Engineer: The target is polyprenyl synthetase from Xanthomonadaceae: MDIEALLGAALREAGYGQDAIGSAMPRILRILEAEDVRIEMGRDLSRKEREYVRLQLELGLSVREVVAGLKSR

The starting nanobody is: QVQLVESGGGLVQAGGSLRLSCAASGFTPGEYVFAWFRRAPGKEREFVAAIYLNSGNTFYTDSVKGRFTISRDHAKNTVSLQMNSLRPEDTAVYYCATQLSSTWKNYWGQGTRVTVSA

Here is the predicted structure of the unmutated complex.
């Protein structure tokens, strides 16, 4: 399930325009996706790992792809 | 270090109101977003509402927009969620979360249970 698509759809259905969604969604989405990454890893993440997660999510990688990258490091 | 404590949950009849509070401690002024999420039994966590503390801008998911209001109390360092016209489908554990942009660390509260009876 694409968390970004679901959040974007919910905000569009609430009547927000594309500019408002674009300004709000990155921070809200990162709270949700970072928690999902932590849950899938089964442990708290270090500062370096959190920075990696942020950067990969900003590049458009999915939670699954980010988890795979963390596990291969 | 940031700590978040939710309060205000409880049992209420459909059509009623509740006010949730998220008390924050250990944070400094800065670029914070505060958000409420909820998890209904057997479901994934979902976004409810957010407030960007620097701009004051608020955002709501469609199912609560017009019924819920997120707000900030500057004097008490709290973020509140006023929930009006409650429905049984609003039954969930409600979580407060925040992100400080300078550290990119997310902080979560323990949750407060809201039960809306028919």
């Amino acid at each position: 399930m694409d968390i970004e698509a679901l959040l974007g759809a919910a905000l569009r259905e609430a009547g927000y325009g594309q500019d408002a969604i674009g300004s709000a969604m990155p921070r809200i989405l990162r709270i949700l996706e970072a928690e999902d990454v932590r849950i899938e890893m089964g442990r708290d993440l270090s500062r370096k790992e959190r920075e990696y997660v942020r950067l990969q999510l900003e590049l458009g990688l999915s939670v699954r792809e980010v988890v795979a990258g963390l596990k291969s490091r | 270090q940031v700590q978040l404590v939710e309060s205000g949950g409880g049992l209420v009849q459909a059509g009623g109101s509740l006010r949730l509070s998220c008390a924050a401690s250990g944070f400094t002024p800065g670029e914070y977003v505060f958000a409420w999420f909820r998890r209904a039994p057997g479901k994934e966590r979902e976004f409810v509402a957010a407030i960007y503390l620097n701009s004051g801008n608020t955002f709501y998911t469609d199912s609560v927009k017009g019924r819920f209001t997120i707000s900030r109390d500057h004097a008490k360092n709290t973020v509140s969620l006023q929930m009006n016209s409650l429905r049984p489908e609003d039954t969930a554990v409600y979580y407060c979360a925040t992100q400080l942009s300078s550290t990119w660390k997310n902080y979560w509260g323990q949750g407060t249970r809201v039960t809306v009876s028919a």

Analyst: Every structure and binding effect discussed here is computed rather than measured.

Engineer: Numbering sequentially along each chain, the first round changes the nanobody's Gln99 to Tyr and Trp104 to Gly. What happens?

Analyst: Both sit in CDR3. Gln99 hydrogen-bonds to target Arg27 and touches Ile31, while Trp104 lies against target Arg30 and Arg54. Computed binding goes down sharply, and no reliable pose emerges. Glycine removes a broad surface and loosens the loop, which may be responsible, but this round cannot separate the mutations.

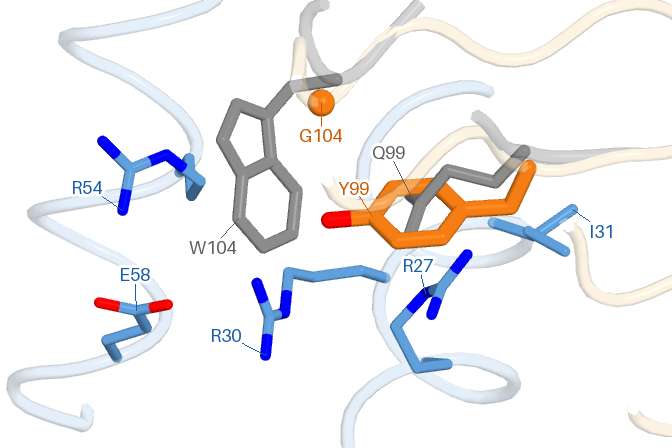
Gln99 to Tyr and Trp104 to Gly are overlaid on the earlier pose, with old side chains gray, new ones orange, and target residues including Arg27, Arg30, Ile31 and Arg54 blue. Dashes in these pictures mark polar contacts in a single prediction; only those that persist from model to model count as bonds in the text.

Engineer: What about Ala97 to Lys?

Analyst: Ala97, at the base of CDR3, only grazes target Ile31. The variant underperforms badly in silico and has no dependable placement. A long, charged side chain probably fits poorly beside that hydrophobic residue.

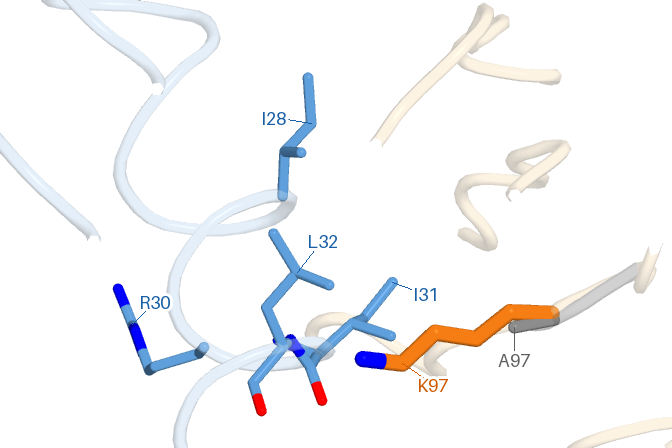
Ala97 to Lys is overlaid on the earlier pose near target Ile28, Arg30, Ile31 and Leu32.

Engineer: And Thr58 to Val with Asn106 to Ile?

Analyst: Thr58 in CDR2 brushes target Tyr16, and Asn106 in CDR3 rests on target Ile31. The pair is expected to reduce affinity greatly. The new contacts are uncertain, but both mutations remove polar groups, so extra hydrophobicity alone seems insufficient here.

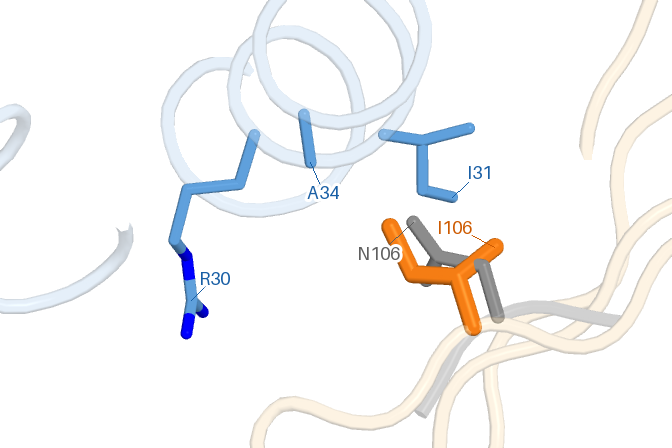
Asn106 to Ile is shown with target Arg30, Ile31 and Ala34.

Engineer: How does Tyr52 to Asn fare?

Analyst: This CDR2 tyrosine hydrogen-bonds to the backbone of target Ala24 and leans on that residue and Arg27. Computed binding goes down. The model cannot place the variant confidently, though asparagine is plausibly too short to supply both the ring's packing and the hydroxyl's reach.

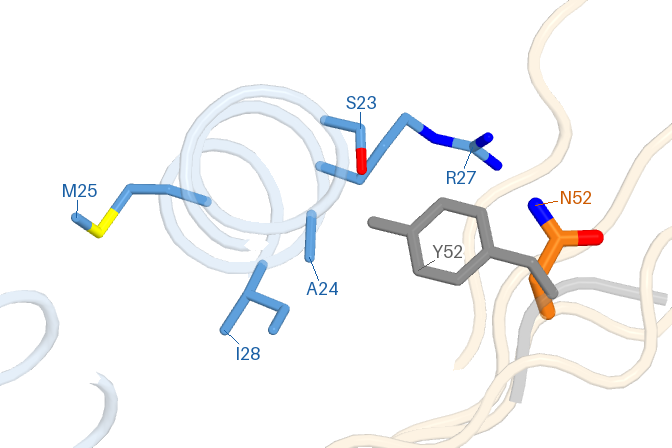
Tyr52 to Asn appears beside target Ser23, Ala24, Arg27 and Ile28.

Engineer: Suppose the round combines Tyr52 to Lys with Thr103 to Trp.

Analyst: Tyr52 has those same contacts, and Thr103 in CDR3 just reaches target Arg50. The variant underperforms in silico, leaving the starting design as the current lead. Its pose is unclear. Lysine might be repelled by target Arg27, although the bulky tryptophan could also contribute.

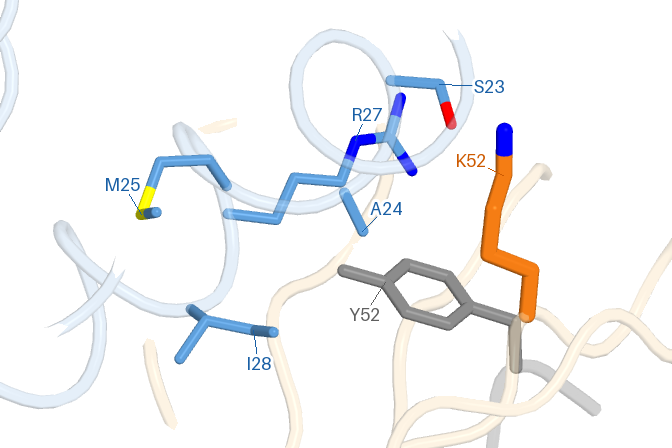
Tyr52 to Lys is drawn with target Ser23, Ala24, Arg27 and Ile28.

Engineer: What comes of Val33 to Thr with Gln99 to Tyr?

Analyst: Val33 in CDR1 sits against target Arg27, the residue to which Gln99 hydrogen-bonds. The pair outperforms the start in silico and becomes the current lead.

Thr33 keeps the contact with target Arg27, while Tyr99 gives up the hydrogen bonds and lies on target Arg30 and Ile31. Elsewhere, Tyr52 gains hydrogen bonds to the side chain and backbone of target Ser23, and Trp104 reaches target Glu51. Packing is lost between Tyr52 and target Ala24, Lys65 and target Tyr16, and Asn106 and target Ile31.

An aromatic ring may suit the surface offered by arginine and isoleucine, but neither mutation is isolated. Since Tyr99 is tolerated here, Gly104 looks the likelier problem in the first round.

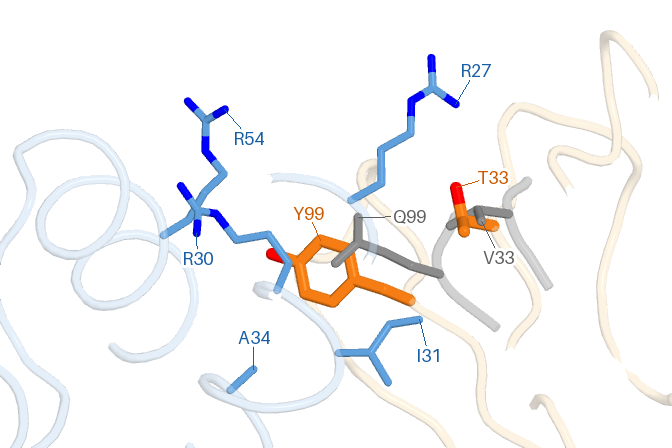
Gln99 to Tyr and Val33 to Thr are shown with target Arg27, Arg30, Ile31, Ala34 and Arg54.

Engineer: On that lead, what do Tyr52 to Arg and Ser102 to Arg do?

Analyst: Tyr52 now hydrogen-bonds to target Ser23 and Ala24 while resting on Arg27. Ser102 in CDR3 skims target Arg47. Computed binding drops steeply, with no trustworthy pose. Each mutation puts positive charge near a target arginine, so repulsion is a reasonable suspicion.

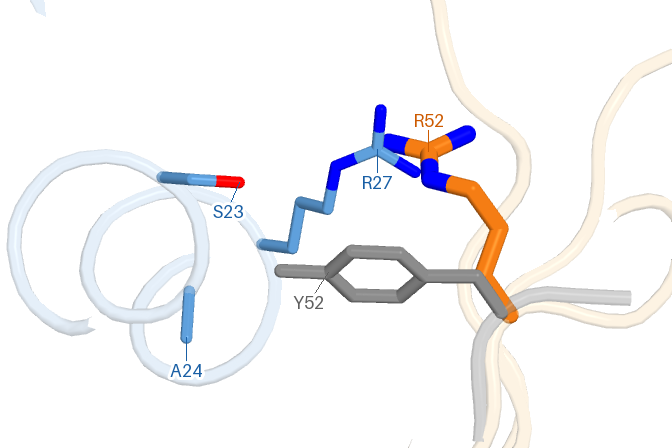
Tyr52 to Arg is superimposed on the earlier pose beside target Ser23, Ala24 and Arg27.

Engineer: And Tyr52 to Asn together with Trp104 to Gly?

Analyst: Tyr52 contacts target Ser23, Ala24 and Arg27, and Trp104 now spreads across target Arg47, Arg50, Glu51 and Arg54. A large reduction in affinity is expected. The arrangement is unresolved, but removing both rings probably weakens separate patches at once.

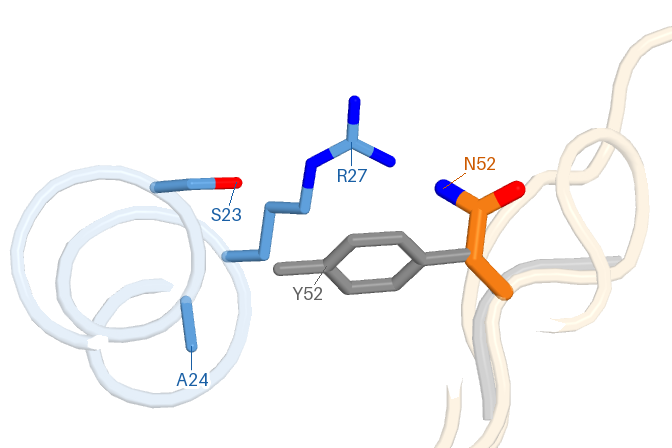
Tyr52 to Asn is laid onto the earlier pose with target Ser23, Ala24 and Arg27.

Engineer: How about Tyr52 to Ala with Tyr99 to Val?

Analyst: Tyr52 has the same partners, and Tyr99 covers target Arg30 and Ile31. This variant falls far below the current lead in silico and finds no convincing pose. The smaller side chains likely cannot span the same gaps, though their shares of the loss are unknown.

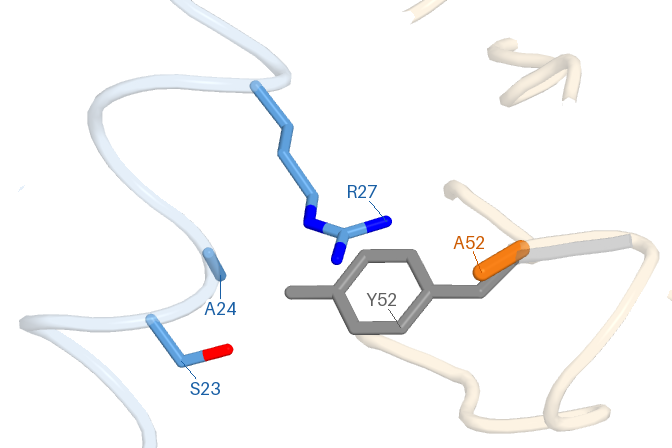
Tyr52 to Ala is overlaid on the earlier pose near target Ser23, Ala24 and Arg27.

Engineer: What does Tyr52 to Asp do by itself?

Analyst: It replaces the ring that lies on target Arg27 and hydrogen-bonds to Ser23 and Ala24. Computed binding goes down a long way. Asp52 still touches target Arg27 and forms a salt bridge with it, but the tyrosine's hydrogen bonds vanish. Framework Trp108 also gains a hydrogen bond to target Glu35 and loses contact with target Leu32. Apparently, complementary charge cannot make up for tyrosine's shape and reach.

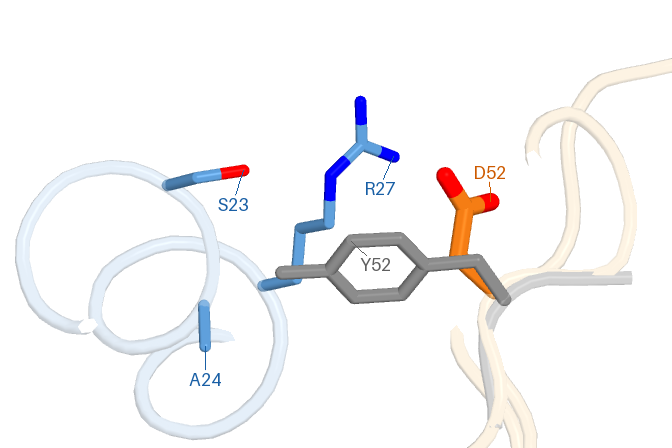
Tyr52 to Asp is shown beside target Ser23, Ala24 and Arg27.

Engineer: Next is Tyr52 to Arg with Asn106 to Ser. How does it compare?

Analyst: Tyr52 holds its patch around target Ser23, while Asn106 in this lead touches and hydrogen-bonds to target Glu35. The pair underperforms heavily in silico, and its contacts cannot be assigned. Arginine may be repelled by target Arg27, and serine may fall short of target Glu35.

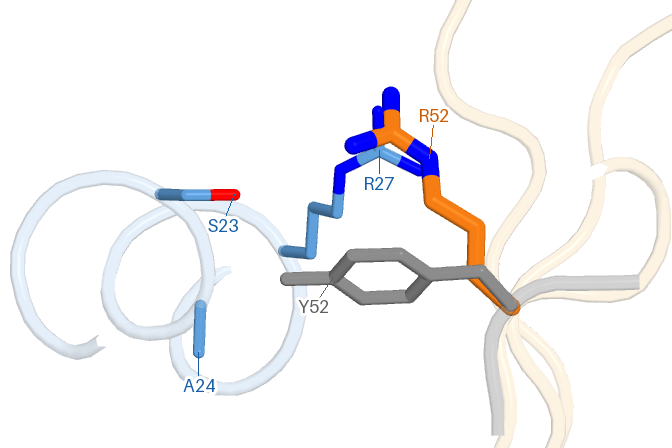
Tyr52 to Arg is placed on the earlier pose with target Ser23, Ala24 and Arg27.

Engineer: And Tyr52 to Asn alone, now on the current lead?

Analyst: Here the tyrosine engages target Ser23 as well as Ala24 and Arg27. The mutation is expected to reduce affinity greatly, with no settled pose. The penalty is larger than on the starting design, perhaps because there are now bonds to target Ser23 to lose.

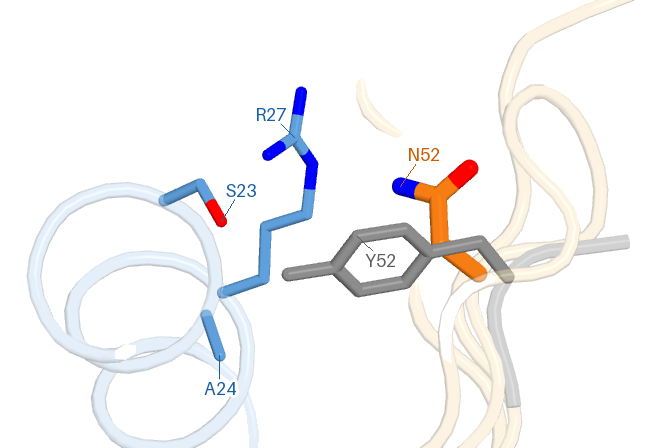
Tyr52 to Asn is drawn next to target Ser23, Ala24 and Arg27.

Engineer: What follows from Ala35 to Val and Thr98 to Asp?

Analyst: Ala35 in CDR1 and Thr98 in CDR3 both have marginal contact with target Ile31. Computed binding goes down. Val35 fits against target Ile28 and Ile31, while Asp98 stays peripheral. Tyr52 gains packing on target Ala24 and Ile28, and Tyr99 on target Arg27. However, Tyr52 loses its bonds to target Ser23, and framework Phe37 leaves target Ile28. The added bulk may displace useful contacts, or the new charge may be costly.

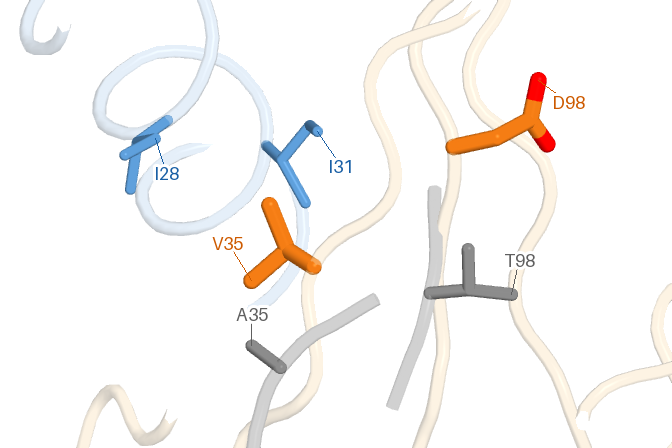
Ala35 to Val and Thr98 to Asp appear with target Ile28 and Ile31.

Engineer: What about Leu53 to Trp?

Analyst: Leu53 in CDR2 has no persistent contact with the target. Computed binding goes up, and this becomes the current lead, keeping Thr33 and Tyr99. Trp53 makes no lasting contact either, and neighboring Tyr52 loses its hydrogen bonds to the backbone of target Ser23 and Ala24. The contacts do not explain the gain.

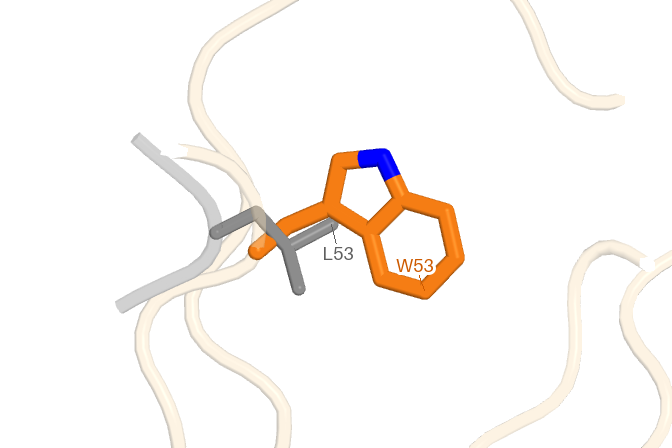
Leu53 to Trp is shown with no target residue close enough to draw.

Engineer: From there, how does Tyr52 to Val do?

Analyst: Tyr52 still hydrogen-bonds to the side chain of target Ser23 and leans on Arg27. The variant underperforms by a wide margin in silico and cannot be placed reliably. Valine is short and has no hydroxyl, so it probably cannot reproduce that pairing.

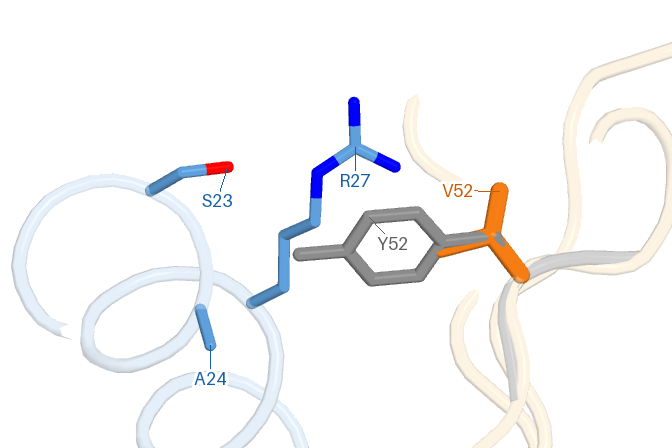
Tyr52 to Val is overlaid on the earlier pose beside target Ser23, Ala24 and Arg27.

Engineer: And Lys105 to Tyr with Asn106 to Val?

Analyst: Lys105 in CDR3 touches target Arg50 despite their like charges. Asn106 now hydrogen-bonds to target Glu35 and the Ile31 backbone, and nestles against Ala34 and Glu35. Computed binding falls sharply, leaving the pose uncertain. Valine's side chain cannot hydrogen-bond, which may outweigh any relief of repulsion, though Tyr105 could itself fit poorly.

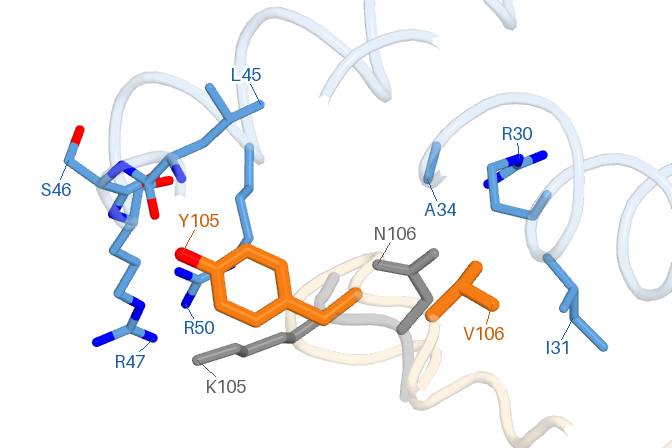
Asn106 to Val and Lys105 to Tyr are laid onto the earlier pose near target Ile31, Ala34, Arg47 and Arg50.

Engineer: What happens with Thr98 to Gln and Asn106 to Arg?

Analyst: Thr98 grazes target Ile31, and Asn106 bonds to that residue's backbone and to target Glu35. The pair is expected to reduce affinity substantially. No clear pose results. Arginine could in principle pair with the glutamate, but these longer side chains may not fit the space.

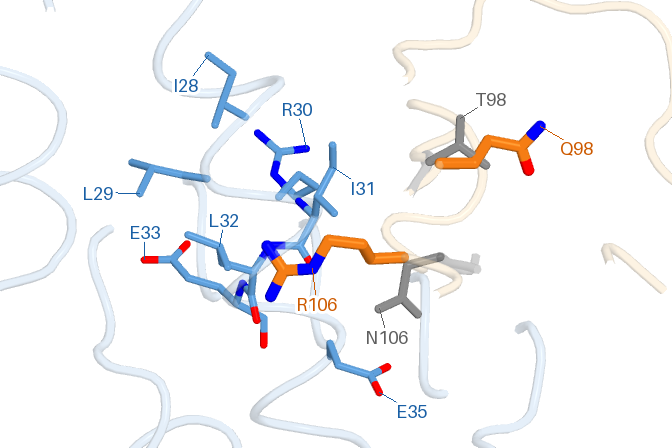
Asn106 to Arg and Thr98 to Gln are superimposed on the earlier pose near target Arg30, Ile31, Leu32 and Glu35.

Engineer: How do Trp104 to Glu and Lys105 to Glu fare?

Analyst: Trp104 covers target Arg47, Arg50, Glu51 and Arg54, with Lys105 beside target Arg50. The variant strongly underperforms in silico. Glu104 touches only target Arg54, forming a salt bridge, and Glu105 has no stable partner. Thr103 loses a backbone hydrogen bond to target Arg50, and Asn106 loses its packing on target Ala34 and its bond to Glu35. Tyr52 regains its bond to the target Ala24 backbone, and Tyr99 its contact with target Ile31. Broad packing seems to matter more here than matching charge.

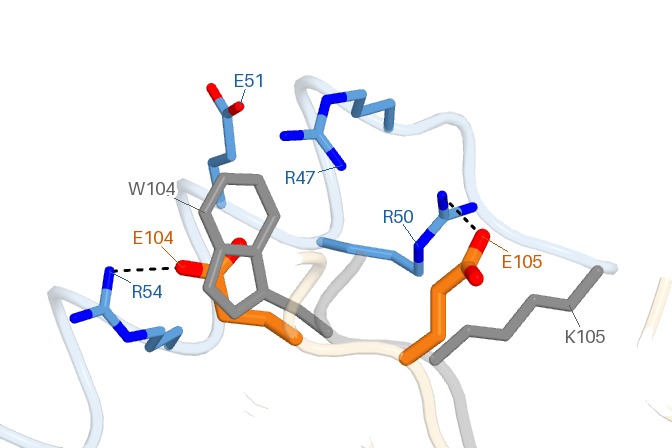
Trp104 to Glu and Lys105 to Glu are shown with target Arg47, Arg50, Glu51 and Arg54.

Engineer: And Phe59 to Leu with Trp104 to Phe?

Analyst: Phe59 in CDR2 rests on target Tyr16, Ala20 and Ala24, and Trp104 on the arginine-rich patch. Computed binding goes down steeply, without a dependable pose. Both replacements are hydrophobic but smaller, suggesting that size and shape matter at one or both sites.

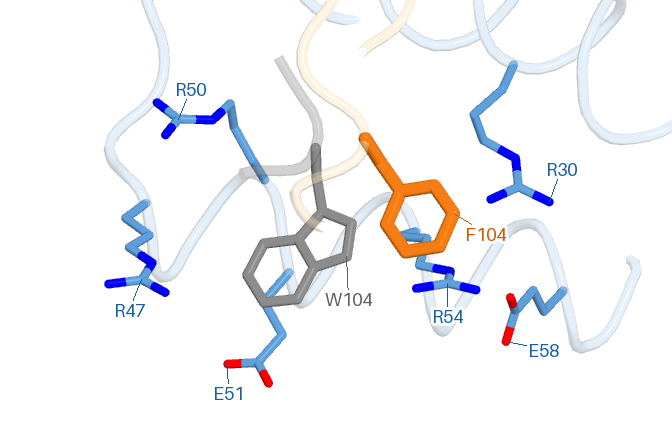
Trp104 to Phe is overlaid on the earlier pose near target Arg47, Arg50, Glu51 and Arg54.

Engineer: Which design comes out best overall?

Analyst: The one carrying Val33 to Thr, Leu53 to Trp and Gln99 to Tyr. It far outperforms the start in silico, and its interface is predicted with moderate confidence. Its sequence is: QVQLVESGGGLVQAGGSLRLSCAASGFTPGEYTFAWFRRAPGKEREFVAAIYWNSGNTFYTDSVKGRFTISRDHAKNTVSLQMNSLRPEDTAVYYCATYLSSTWKNYWGQGTRVTVSA

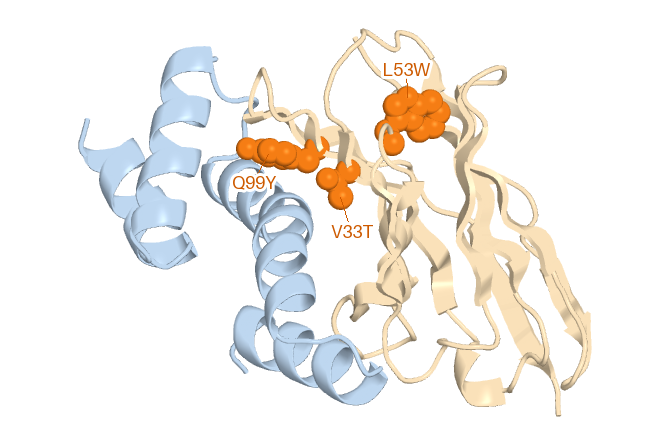
The whole final complex shows the target in pale blue and the nanobody in pale orange, with side chains that differ from the start as orange spheres.

Engineer: So what does this target want from a binder?

Analyst: The predictions favor aromatic side chains laid against its helical arginines. Tyr52, on target Arg27 and bonded to Ser23, has the firmest support, since every replacement underperforms. Paired mutations also point to a broad tryptophan at 104 across target Arg47, Arg50, Glu51 and Arg54, and a compact, hydrogen-bonding asparagine at 106 by target Glu35. Tyr99 on target Arg30 is favored together with Thr33, and Trp53 is favored for unclear reasons.

The nanobody's Phe37, Phe47, Ala50 and Trp108 cover the hydrophobic surface formed by target Leu7, Ile28, Ile31 and Leu32, though no round tests them, and Phe59 lies by target Tyr16. The predictions argue against shrinking the rings at 52 and 104, trading them for salt bridges, or putting bulk or charge at nanobody positions 97 and 98 beside target Ile31.